# Nanobody mutants against a Streptomyces immunity protein 35 domain-containing protein

The target was an immunity protein 35 domain-containing protein from Streptomyces: MISQNDAFDAARTFLAGTEAGRTYTIVLQPELSTEHPIAWLVRFDSQEHLDTGDFTKAPFTRLVVVPKNGSAAHFPPSHLPVAEYLDRVARGEWPPNKA

The starting nanobody, numbered sequentially along its chain, was: QVQLVESGGGVVQPGRSLRLSCAASGFTLSDADMGWYRQAPGKQRELVASIRPGTGKTNYADSVKGRFTISRDNSKNTMYLQMNSLKPEDTAVYYCATNLDTGYYYLRYWGQGTQVTVSS

Predicted starting complex, target first:
Amino acid sequence: MISQNDAFDAARTFLAGTEAGRTYTIVLQPELSTEHPIAWLVRFDSQEHLDTGDFTKAPFTRLVVVPKNGSAAHFPPSHLPVAEYLDRVARGEWPPNKA
Amino acid sequence: QVQLVESGGGVVQPGRSLRLSCAASGFTLSDADMGWYRQAPGKQRELVASIRPGTGKTNYADSVKGRFTISRDNSKNTMYLQMNSLKPEDTAVYYCATNLDTGYYYLRYWGQGTQVTVSS
Repeated sequence: MISQNDAFDAARTFLAGTEAGRTYTIVLQPELSTEHPIAWLVRFDSQEHLDTGDFTKAPFTRLVVVPKNGSAAHFPPSHLPVAEYLDRVARGEWPPNKA
Repeated sequence: QVQLVESGGGVVQPGRSLRLSCAASGFTLSDADMGWYRQAPGKQRELVASIRPGTGKTNYADSVKGRFTISRDNSKNTMYLQMNSLKPEDTAVYYCATNLDTGYYYLRYWGQGTQVTVSS
């Protein structure tokens, strides 16, 4: 069971290995980050976007899911609301063909 | 649905002024990153001016500082660009744009553009 601070560290490490982390200076946004029963939802932006307002310098994604059980941080699927995705995971209904 | 409609472009002589308007619908303008971008022929689209949600903090490209002013009228859900002391180098199609934060992704919307031509 990982804490919110642990989740921020995991999100930072995950993002460093992504296209966003290689392209931009990543800034985590604790004030916009939230909690789901099974995961921390960590918001982020680029310093380049925040400094200039030039949204062509913003990363496409805004959110990292960090599971509380210590599983790998990841971007949520883009076709579902994140709460719906996490509710399905919590019920053991993800991935859809896992039955 | 999100719409952005620019107006106010035209042909003017150097040293003159124009005021561009961007009427927004489908979202509350003061809740979004808003900006004016321009694209001259053969060049990439570039940020001219931006205004942040909430605080309304503004930012300007160096080439327009002191000459252009971005503002918004929240009661009309409209953004403006006052362009003073226009130069031939300001000739471009000007776009208003927004970057809507869904919490998961940024969604970008662009207006149709309005032509500004500064020529003697």

All structures here were computed rather than measured, so every effect on binding is a prediction.

## CDR2 and the middle of CDR3

The first mutant combined N to S at position 59 with G to Q at position 103, and it fell far below the starting template in silico. In CDR2, N59 had hydrogen-bonded to the backbone of target T52, while in CDR3 the G103 backbone had bonded to target R43. The mutant could not be placed reliably on the target, leaving each mutation's share unclear.

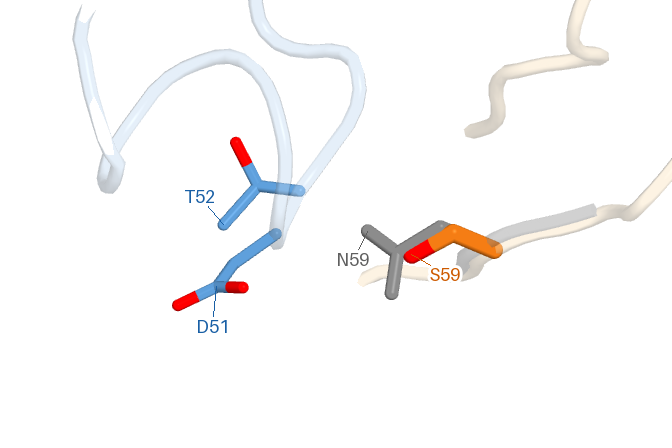
N to S at position 59, overlaid on the template's pose near target D51 and T52, with the old side chain gray, the new one orange and target residues blue. Dashes in these pictures mark polar contacts in a single prediction; the text follows the consensus of the predictions, so the two can differ.

Y to D at position 104 was predicted to impair binding. Y104 had paired its backbone with that of target R62 and rested against target L63 and V82. Aspartate lost the pairing and only grazed target L80, P81 and V82, a nonpolar patch that probably suited a charge poorly.

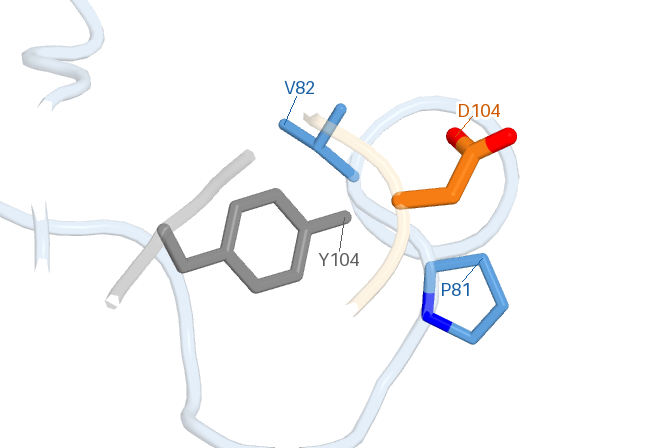
Y to D at position 104 near target P81 and V82, with the template overlaid on the mutant's pose.

## Around target residues 43 to 62

With A to Y at position 97, at the base of CDR3, the nanobody underperformed in silico. Both residues touched target F55, and tyrosine added a hydrogen bond to the backbone of target G53. However, binder N59 lost its bond to target T52 and binder Y105 left target S78, suggesting that the bulky ring disturbed the wider fit.

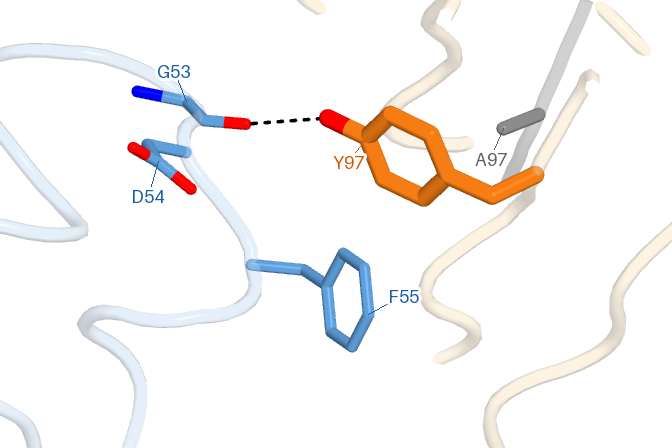
A to Y at position 97, with target G53, D54 and F55.

Pairing S to Y at position 50 with D to F at position 101 was predicted to impair binding severely. S50, in CDR2, had bonded to the backbone of target T52 and sat against target G53, while D101, in CDR3, had formed salt bridges with target R43 and R62. No dependable pose emerged, so crowding and lost charge pairing both remained plausible causes.

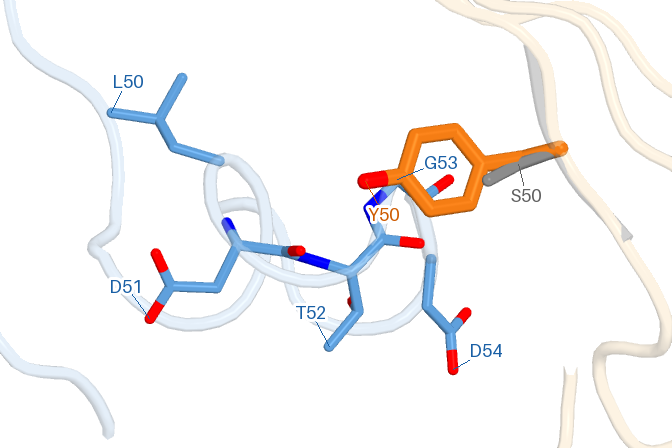
S to Y at position 50, overlaid on the template's pose beside target residues L50 to D54.

D to G at position 33 together with S to R at position 50 also underperformed badly in silico. The mutations removed a CDR1 side chain that had hydrogen-bonded to target H49 and put a long, charged residue where serine had met the target backbone. Either could have mattered, but the modelled complex was too uncertain to tell.

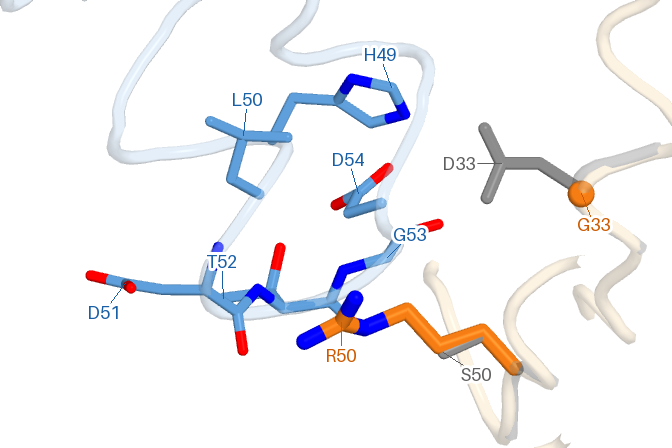
D to G at position 33 and S to R at position 50, overlaid on the template's pose beside target residues H49 to D54.

Changing Y to E at position 106, in CDR3, impaired predicted binding. Y106 had lain against target D45, H49, A58 and R62, hydrogen-bonding to D45 and pairing backbones with target F60. The mutant's placement was unreliable, though glutamate would lack the ring's packing surface and might repel target D45.

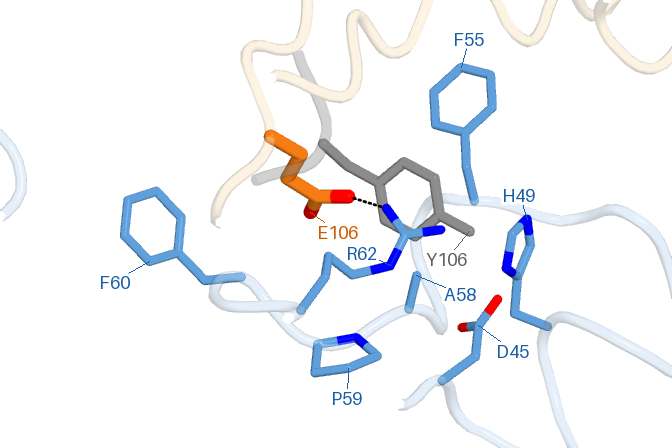
Y to E at position 106, with target D45, H49, A58, F60 and R62.

## CDR1 and the CDR3 stretch along target R62

The next mutant carried L to I at position 29 and Y to T at position 104. It far outperformed the template in silico and replaced it. Position 29, in CDR1, made no lasting target contact with either residue. T104 kept the backbone pairing with target R62 but gave up tyrosine's contacts with target L63 and V82. Threonine favors an extended backbone and may have steadied that pairing, but the contacts did not explain the gain, and neither mutation was tested alone.

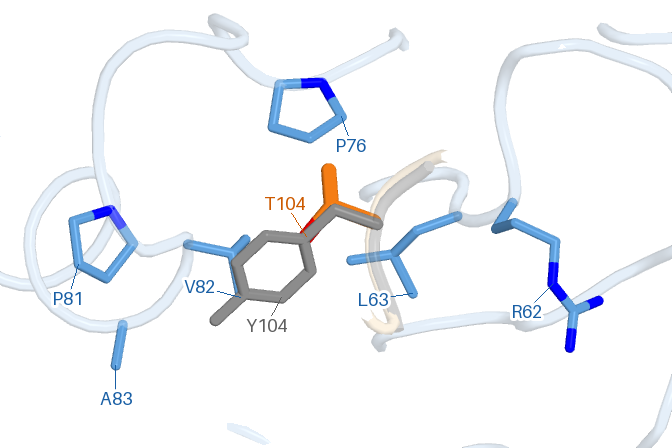
Y to T at position 104, with target R62, L63, P76 and V82.

Against this new template, Y to F at position 106 plus R to F at position 108 was predicted to impair binding greatly. F106 lacked the hydroxyl that had bonded to target D45 and R62. F108 touched target F55 and T56 but could not reproduce arginine's bonds to the backbone of target F55 and A58. The nanobody shifted, and its D33, S50 and N59 lost hydrogen bonds too.

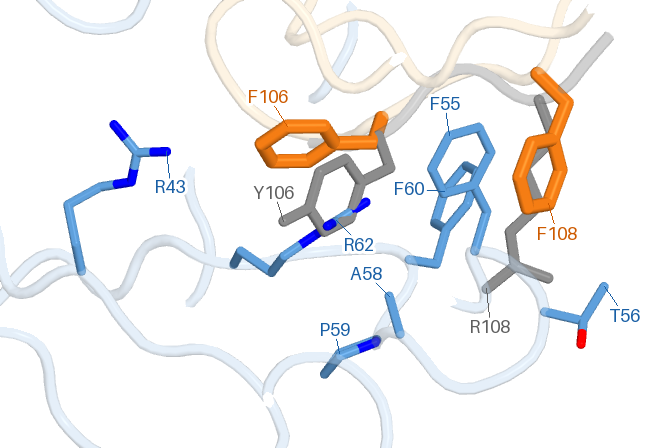
Y to F at position 106 and R to F at position 108, with target F55, T56, A58, F60 and R62.

On its own, Y to F at position 106 underperformed in silico, though less severely. The backbone pairing with target F60 and packing against target R62 survived, but the side-chain hydrogen bonds disappeared along with contacts to target D45, H49 and A58. The hydroxyl therefore seemed to hold the whole ring in place.

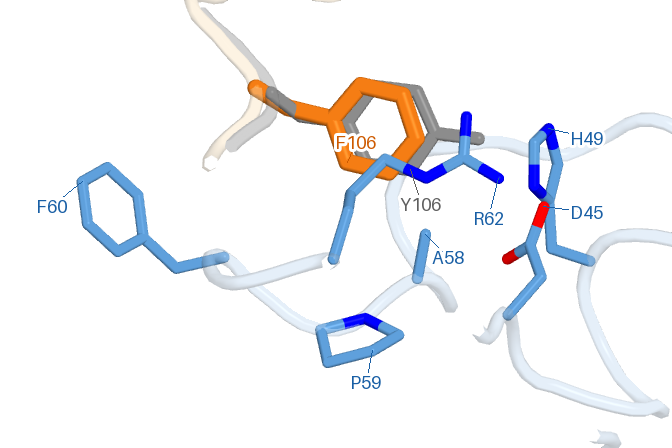
Y to F at position 106, with target D45, H49, A58, F60 and R62.

Combining T to Y at position 104 with Y to D at position 105 sharply impaired predicted binding. Y104 kept the backbone pairing and reached target L63, P81 and V82. Y105 had packed against target F60 and S78 and bonded to the latter's backbone, whereas aspartate only brushed target residues 60 to 62. Losing that ring probably hurt, although the reversal at 104 may also have contributed.

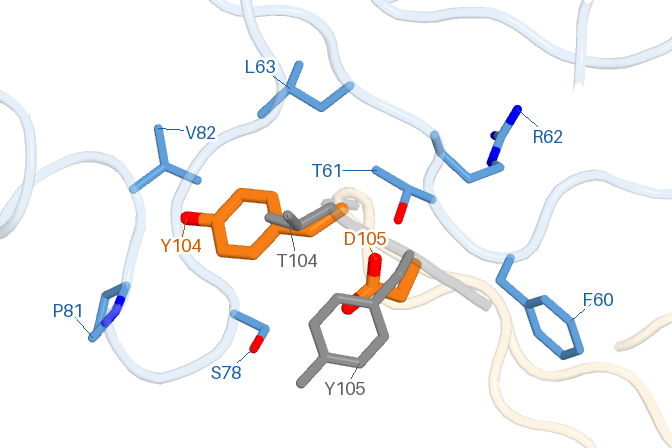
T to Y at position 104 and Y to D at position 105, with target F60, R62, L63, S78 and V82.

## The surface facing target H49 to F55

N to L at position 99, in CDR3, was predicted to improve binding, and this mutant became the template. Asparagine had touched only target F55, while leucine spanned target F55 and H49. A nonpolar side chain plausibly suited those rings better than an amide did. Elsewhere, binder T104 gained contact with target L63, and binder R108 stopped packing against target F55.

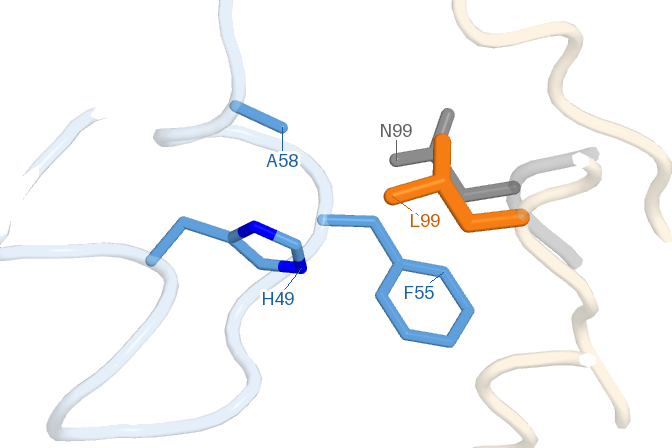
N to L at position 99, with target H49, F55 and A58.

Y to L at position 106 left the nanobody far behind the updated template in silico. Leucine retained the backbone bond to target F60 and contact with target R62, but lost tyrosine's side-chain hydrogen bonds and its packing against target D45, H49, A58 and P59. Hydrophobicity alone was apparently insufficient here.

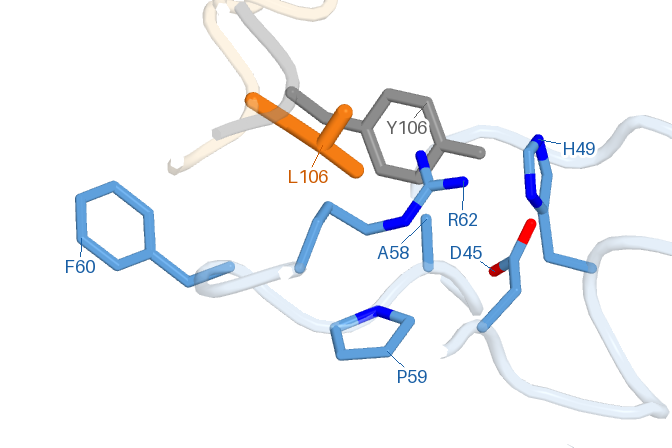
Y to L at position 106, with target D45, H49, A58, P59, F60 and R62.

A mutant with A to I at position 97 and T to M at position 98 underperformed in silico. As before, position 97 lay against target F55 and position 98 hardly reached it. Binder S50 rearranged its contacts, and binder Y105 lost its bond to target S78. Extra bulk at 97 may again have been unwelcome, but these small changes gave no clear explanation.

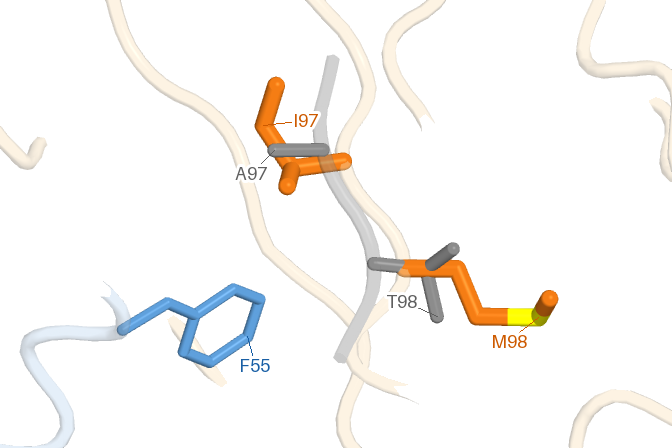
A to I at position 97 and T to M at position 98, with target F55.

S to D at position 50 with L to P at position 99 was predicted to impair binding heavily, and it yielded no trustworthy pose. Aspartate would bring a charge close to the backbone of target T52 and G53. Proline could have distorted CDR3 while sacrificing leucine's fit against target H49 and F55.

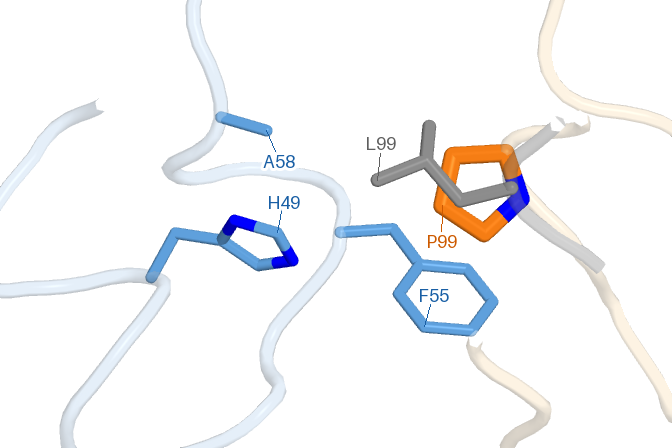
L to P at position 99, overlaid on the template's pose near target H49, F55 and A58.

In CDR2, S to H at position 50 and N to S at position 59 together underperformed by a wide margin in silico. Both original residues had contacted target T52, and again the mutant could not be positioned with confidence. Every replacement of S50 was larger and fared poorly, consistent with limited room, but each came with a second mutation.

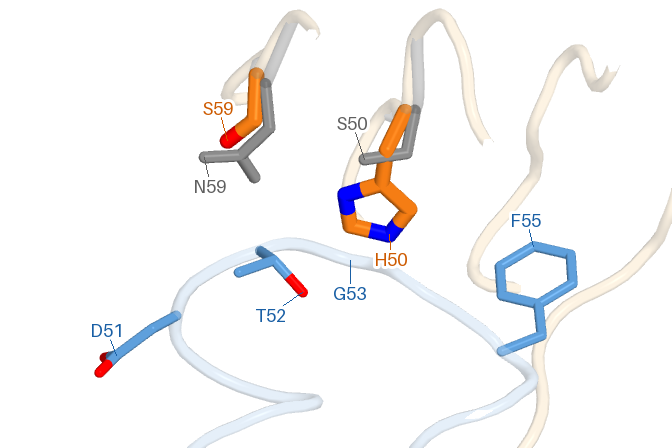
S to H at position 50 and N to S at position 59, overlaid on the template's pose near target D51, T52, G53 and F55.

L to K at position 99 was predicted to impair binding. Lysine still lay against target H49 and F55 and even reached target A58, while binder Y105 lost its bond to target S78. The likely cost was placing a charge among those rings without an acidic partner.

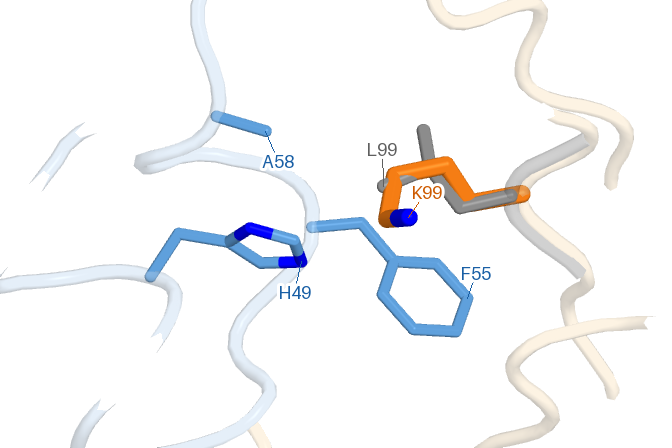
L to K at position 99, with target H49, F55 and A58.

## The whole interface

The best design carried L to I at position 29, Y to T at position 104 and N to L at position 99. It far outperformed the start in silico, with a confidently modelled interface.

Its sequence was: QVQLVESGGGVVQPGRSLRLSCAASGFTISDADMGWYRQAPGKQRELVASIRPGTGKTNYADSVKGRFTISRDNSKNTMYLQMNSLKPEDTAVYYCATLLDTGTYYLRYWGQGTQVTVSS

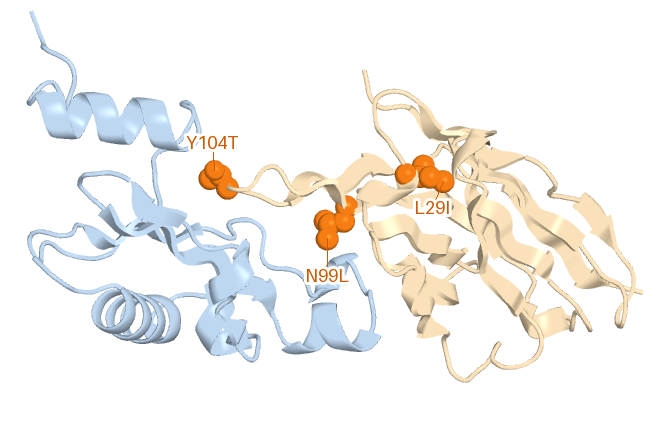
The final complex, with the target pale blue, the binder pale orange and side chains that differ from the start as orange spheres.

The predictions favored a CDR3 that paired its backbone with target R62 and F60 through positions 104 and 106. Tyrosine at 106 was the clearest preference, supplying both a ring for packing and a hydroxyl for target D45 and R62. Around it, the favored design had threonine at 104 (introduced alongside isoleucine at 29), tyrosine at 105 against target F60 and S78, glycine at 103, and aspartate at 101 opposite target R62.

Around target F55, the models preferred nonpolar leucine at 99 and small alanine at 97, with binder Y37 and R108 hydrogen-bonding to the target backbone. Small, polar S50 and N59 appeared to suit target T52, although the evidence there, as at 101, 103, 105 and 108, came only from double mutants. The predictions argued against charges like those tried at 99, 104 and 106, against added bulk at 97 and probably 50, and against giving up the Y106 hydroxyl.